# A minibinder against plantacyanin, replacement by replacement

Plantacyanin is a small plant protein of the blue copper family; the target here came from Dendrobium.

Target sequence: MAQQRLWVALLVILLLKSKPTESHRYVVGDNEGWTYGVSGWPNGKVFYHNNVLVFNYEAGIHNVVRVNRQEYETCQPKPSSKTYDSGHDEFRLKKGMNYFICGMPGHCQLAGMKISINAH

The site consisted mostly of loops, around target Tyr36, Glu58 and Pro105, together with a helical stretch containing Leu110. The binder was a helical miniprotein of 91 residues, initially without a reliable pose on the target.

Starting binder: QSPDQIEALLQELKAYFEQNGDQGNPRVQELIEFLEVMIEQVRQMKRRLKENAGRSRAYRREILEKMMRKFRRLMRIFMEKLRKYLEEQAQ

Every structure and outcome was computed, with predicted interface quality standing in for any assay. Each mutant was built from and compared with the best design so far, called the reference.

## K66R

Owing to K66R, the predicted complex strengthened. The binder now had a defined pose, with Arg66 in helix 3 forming a salt bridge to target Glu58. Lysine carries the same charge, so the gain may reflect arginine's flat guanidinium group, which pairs well with a carboxylate. This mutant became the reference.

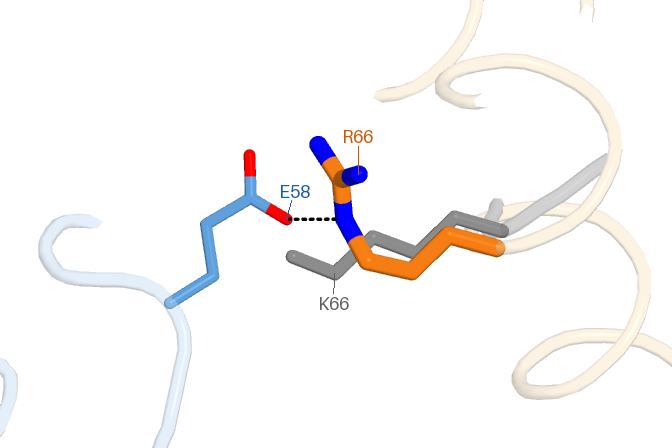
K66R beside target Glu58, with the old side chain gray, the new one orange and target residues blue. In every panel, a dashed line is a polar contact in that particular model; a bond that most other predictions lack is treated as absent in the text.

## V37M and Q44V

As a variant of the reference, V37M with Q44V was predicted to bind more weakly. In helix 2, Val37 had rested against target Gly106, and Gln44 against target Ile61. The mutant had no dependable pose, leaving no contacts to explain the decline, and neither replacement was kept.

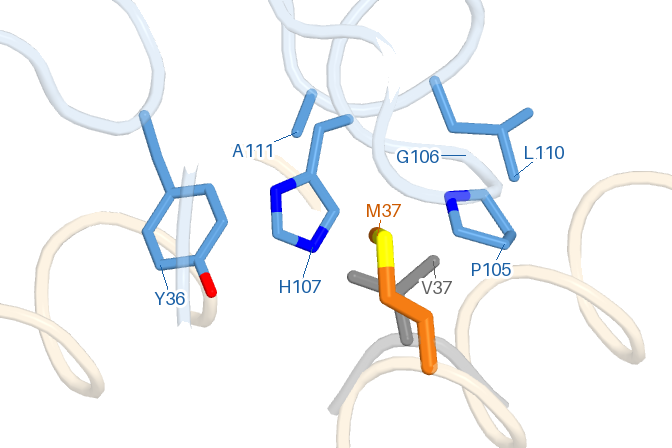
V37M near target Tyr36, Pro105, Gly106, His107, Leu110 and Ala111.

## I77V

The model indicated that I77V greatly weakened the interface. Ile77, in helix 3, had packed against target Ala111; with valine, the binder could no longer be placed reliably. Valine is only one carbon smaller, which suggests that a close nonpolar fit mattered here. Ile77 stayed.

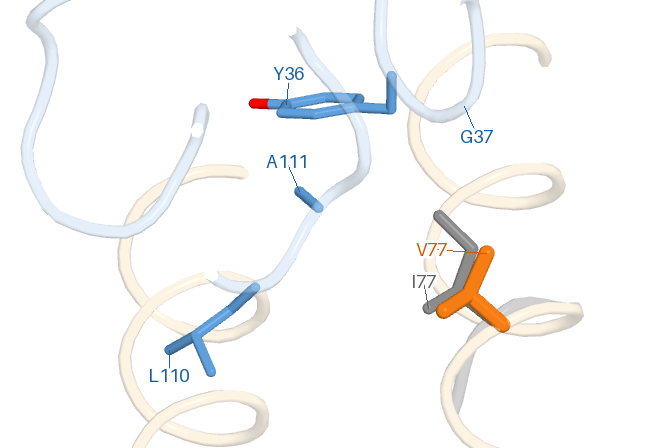
I77V, with the mutant laid onto the earlier pose, near target Tyr36, Gly37, Leu110 and Ala111.

## V37M and K70I

For the mutant with V37M and K70I, predicted binding strength grew. Met37 extended beyond valine's contact with target Gly106 to reach His107, Leu110 and Ala111. In helix 3, Lys70 had hydrogen-bonded to target Thr35 and His62 and lain against Tyr36 and Ile61; Ile70 instead packed on Tyr36 and Glu58. Binder Arg73 also gained a salt bridge to target Glu32.

Broader nonpolar packing may have outweighed the lost hydrogen bonds. Since V37M had also appeared in a poorer mutant, neither replacement could be credited alone. Both were carried forward.

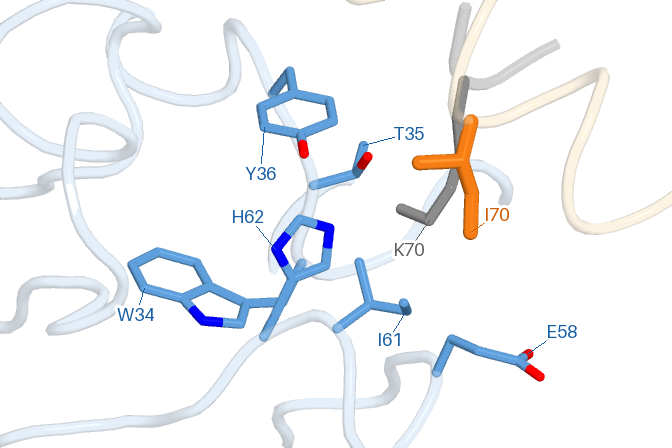
K70I among target Trp34, Thr35, Tyr36, Glu58, Ile61 and His62.

## E30F

With E30F, the modelled complex became stronger. Glu30, in helix 2, had only grazed target Leu110, whereas Phe30 packed against it. An aromatic ring probably covered the leucine better than a charged side chain could. Although binder Arg73 lost some packing against target Glu32, this mutant became the reference.

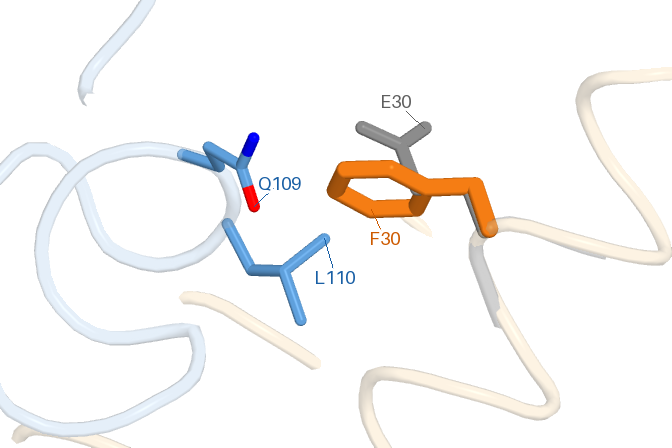
E30F beside target Gln109 and Leu110.

## R48Q and I77V

The mutant combining R48Q and I77V was predicted to be a far weaker binder than the reference. Arg48, in helix 2, had made a salt bridge to target Glu58 and a hydrogen bond to the Ala59 backbone; neutral Gln48 held no lasting contact. Val77 still met target Tyr36, as Ile77 did in this reference.

Binder Gln44 left target Ile61, and new contacts from binder Phe34, Ile70 and Arg73 evidently did not compensate. The lost charge and the shorter residue 77 may both have contributed. The pair was discarded.

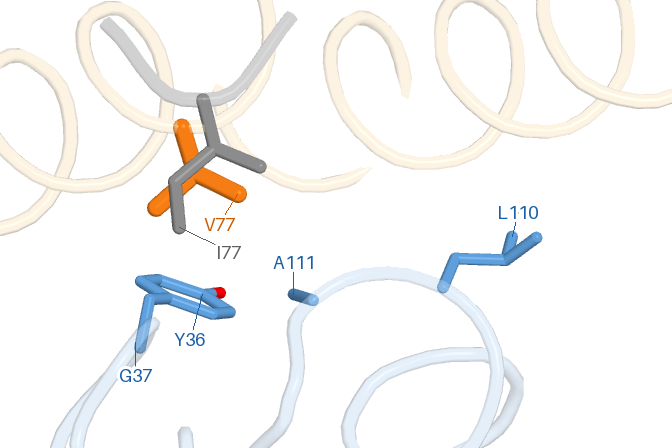
I77V near target Tyr36, Gly37, Leu110 and Ala111.

## E33L and I77E

According to the model, E33L with I77E left the interface much weaker. In helix 2, Leu33 packed on target Pro105 and Leu110, where Glu33 had merely brushed Leu110. Glu77, however, gave up isoleucine's contact with target Tyr36 and scarcely reached Leu110.

The pose shifted, rearranging the packing of binder Met37 and breaking both the Gln41 hydrogen bond to target Tyr36 and the Arg48 salt bridge to target Glu58. A carboxylate in a nonpolar position was a plausible, though unisolated, cause. Neither replacement was retained.

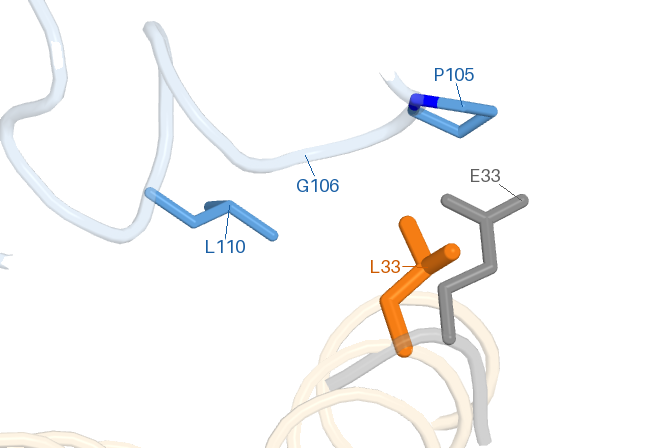
E33L, with the old binder laid onto the new pose, near target Pro105, Gly106 and Leu110.

## F30Y

In the F30Y mutant, computed binding strength persisted at about the same level. Tyr30 preserved the ring's packing on target Leu110 and added a hydrogen bond to that residue's backbone. The bond brought no clear benefit, perhaps because it only replaced bonds to water. Phe30 remained.

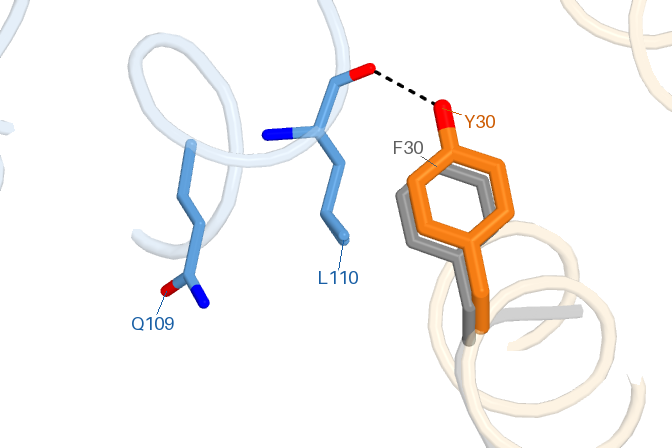
F30Y beside target Gln109 and Leu110.

## F30Y and R48L

Owing to F30Y and R48L together, the predicted complex weakened. Tyr30 behaved as before, but Leu48 made no stable contact, forfeiting arginine's bonds to target Glu58 and the Ala59 backbone. Because F30Y alone had been neutral, the loss pointed to R48L: leucine offers neither a charge nor a side-chain hydrogen-bond donor. The reference stood.

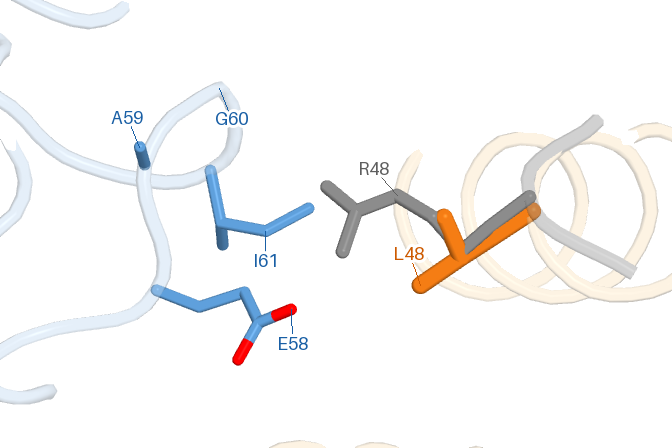
R48L near target Glu58, Ala59, Gly60 and Ile61.

## F34N and M67S

Relative to the reference, F34N with M67S gave a far weaker predicted binder. Phe34, in helix 2, had covered target Leu110, while Met67, in helix 3, had lain across target Glu58 and Ile61. No trustworthy pose remained. Smaller polar residues probably removed packing from both patches, although their shares could not be separated. Both were dropped.

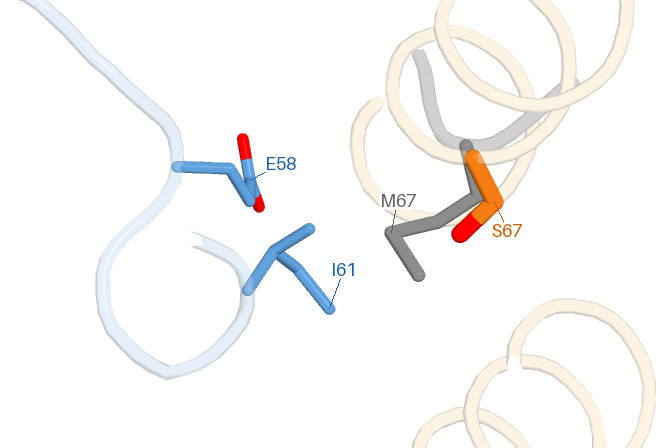
M67S, with the mutant laid onto the earlier pose, near target Glu58 and Ile61.

## M67N and I77W

The model predicted that M67N with I77W would sharply weaken the interface. Asn67 hardly reached target Glu58 and Ile61, and bulky Trp77 lay against target Gly37 and Ala111 instead of Tyr36. Binder Gln44 lost its contact with target Ile61, while binder Ile70 gained one and Arg48 added packing on target Glu58. Too little side chain at 67, too much at 77, or both could explain the result. The reference was unchanged.

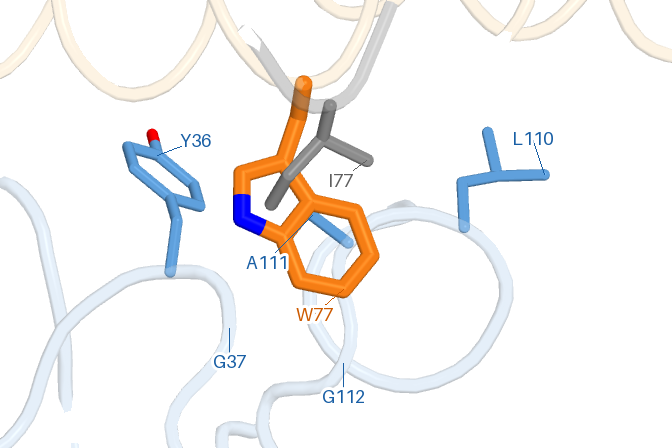
I77W near target Tyr36, Gly37, Leu110, Ala111 and Gly112.

## M67L and K84A

For the mutant with M67L and K84A, expected binding strength rose. Leu67 packed on target Glu58 and Ile61 just as methionine had, and position 84 in helix 3 had no persistent target contact before or after. The contacts therefore did not explain the gain. Leucine's lower flexibility or alanine's preference for helices might have helped. Both replacements entered the reference.

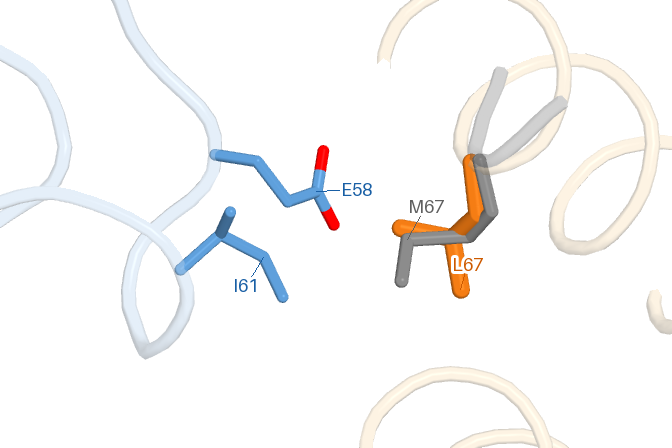
M67L beside target Glu58 and Ile61.

## Q44V

With Q44V, the modelled complex stayed about as strong as before. Val44 took over glutamine's packing on target Ile61, which binder Ile70 now touched too. The amide thus seemed dispensable here, even though Q44V had been part of a poorer mutant in an earlier background. Gln44 was retained.

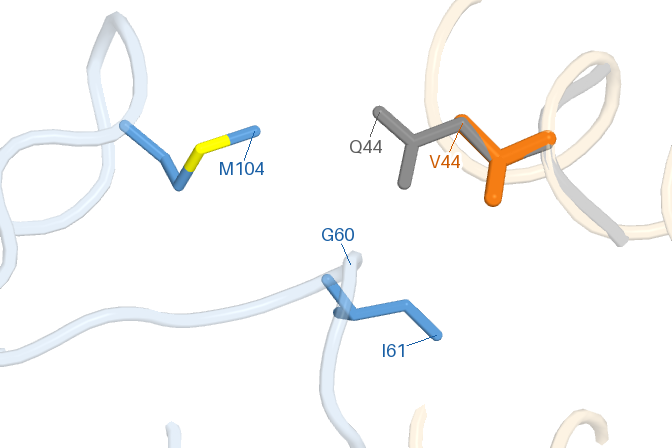
Q44V near target Gly60, Ile61 and Met104.

## F30E and E33T

As a variant of the reference, F30E with E33T was expected to bind much more weakly. Glu30 still lay against target Leu110, Thr33 packed there more than Glu33 had, and binder Ile77 gained contact with target Ala111. Yet F30E undid an earlier improvement, suggesting that touching the leucine was no substitute for covering it with a ring. E33T may also have contributed, and neither was kept.

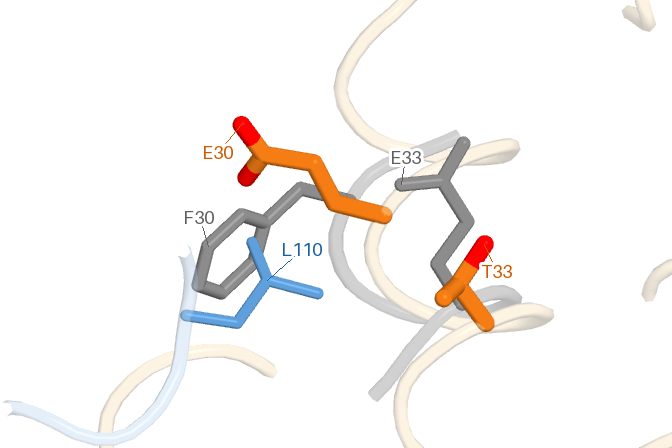
F30E and E33T beside target Leu110.

## F34W and R73I

In the model, F34W with R73I weakened the interface greatly. Trp34 kept phenylalanine's contact with target Leu110 and added Ala111. In helix 3, Ile73 still packed on target Thr35 and Tyr36, but lacked arginine's salt bridge to Glu32 and hydrogen bond to the Tyr36 backbone.

Binder Arg76 took up the salt bridge, while binder Met37 and Gln41 lost packing on target His107 and Tyr36, respectively. Either the missing polar bonds or crowding by tryptophan could have been responsible. The pair was set aside.

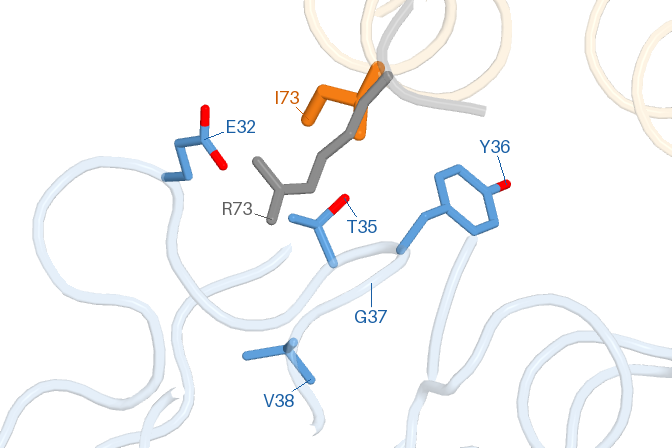
R73I among target Glu32, Thr35, Tyr36, Gly37 and Val38.

## G21L and L67H

For the mutant with G21L and L67H, predicted binding strength shrank. Binder position 21, in a loop, made no lasting target contact as either residue. His67 kept leucine's contacts with target Glu58 and Ile61, while binder Gln44 gained a hydrogen bond to the target Gly60 backbone and Ile70 reached target Ile61. These contacts did not account for the decline; histidine's polarity or the loss of a flexible loop glycine might have. Neither replacement was adopted.

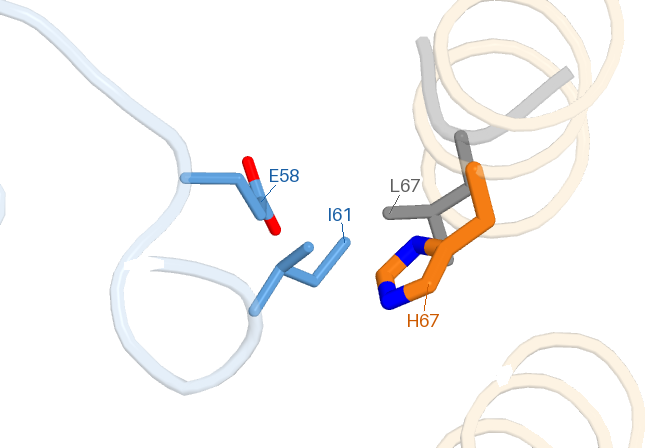
L67H beside target Glu58 and Ile61.

## What plantacyanin wants from a binder

The best design carried E30F, V37M, K66R, M67L, K70I and K84A. Its predicted interface was confident and far better than that of the starting design.

Final binder: QSPDQIEALLQELKAYFEQNGDQGNPRVQFLIEFLEMMIEQVRQMKRRLKENAGRSRAYRREILERLMRIFRRLMRIFMEKLRAYLEEQAQ

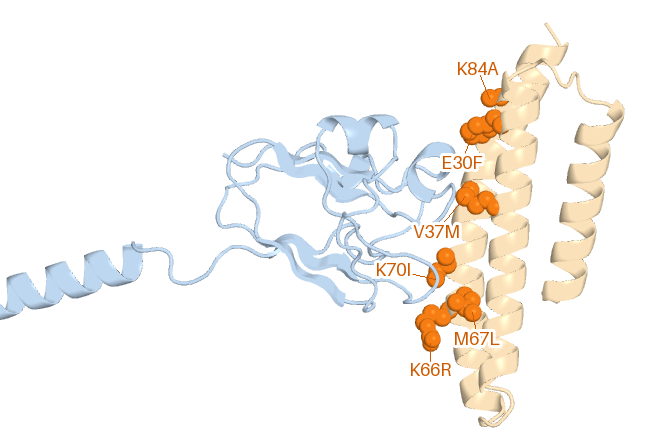
The final complex, with the target pale blue, the binder pale orange and side chains that differ from the start as orange spheres.

The predictions favored nonpolar cover over the target's exposed hydrophobic residues. Target Leu110 was met by binder Phe30, Phe34 and Met37, with tyrosine serving equally well at 30. Target Tyr36 was met by binder Ile70, Leu74 and Ile77, along with a hydrogen bond from Gln41. Target Ile61 was met by binder Leu67 and by either glutamine or valine at 44.

Around this packing, the predictions favored arginines facing the target's acidic residues: binder Arg48 and Arg66 at Glu58, and Arg73 at Glu32. Arg48 and Arg73 also hydrogen-bonded to the target backbone.

The predictions disfavored glutamate at binder position 30, loss of arginine at 48, and even slight shortening of Ile77. Mutants with polar residues at 67, glutamate or tryptophan at 77, asparagine or tryptophan at 34, or isoleucine at 73 also fared worse, though always alongside another replacement. Added contacts alone were a poor guide, since several mutants gained them and still declined.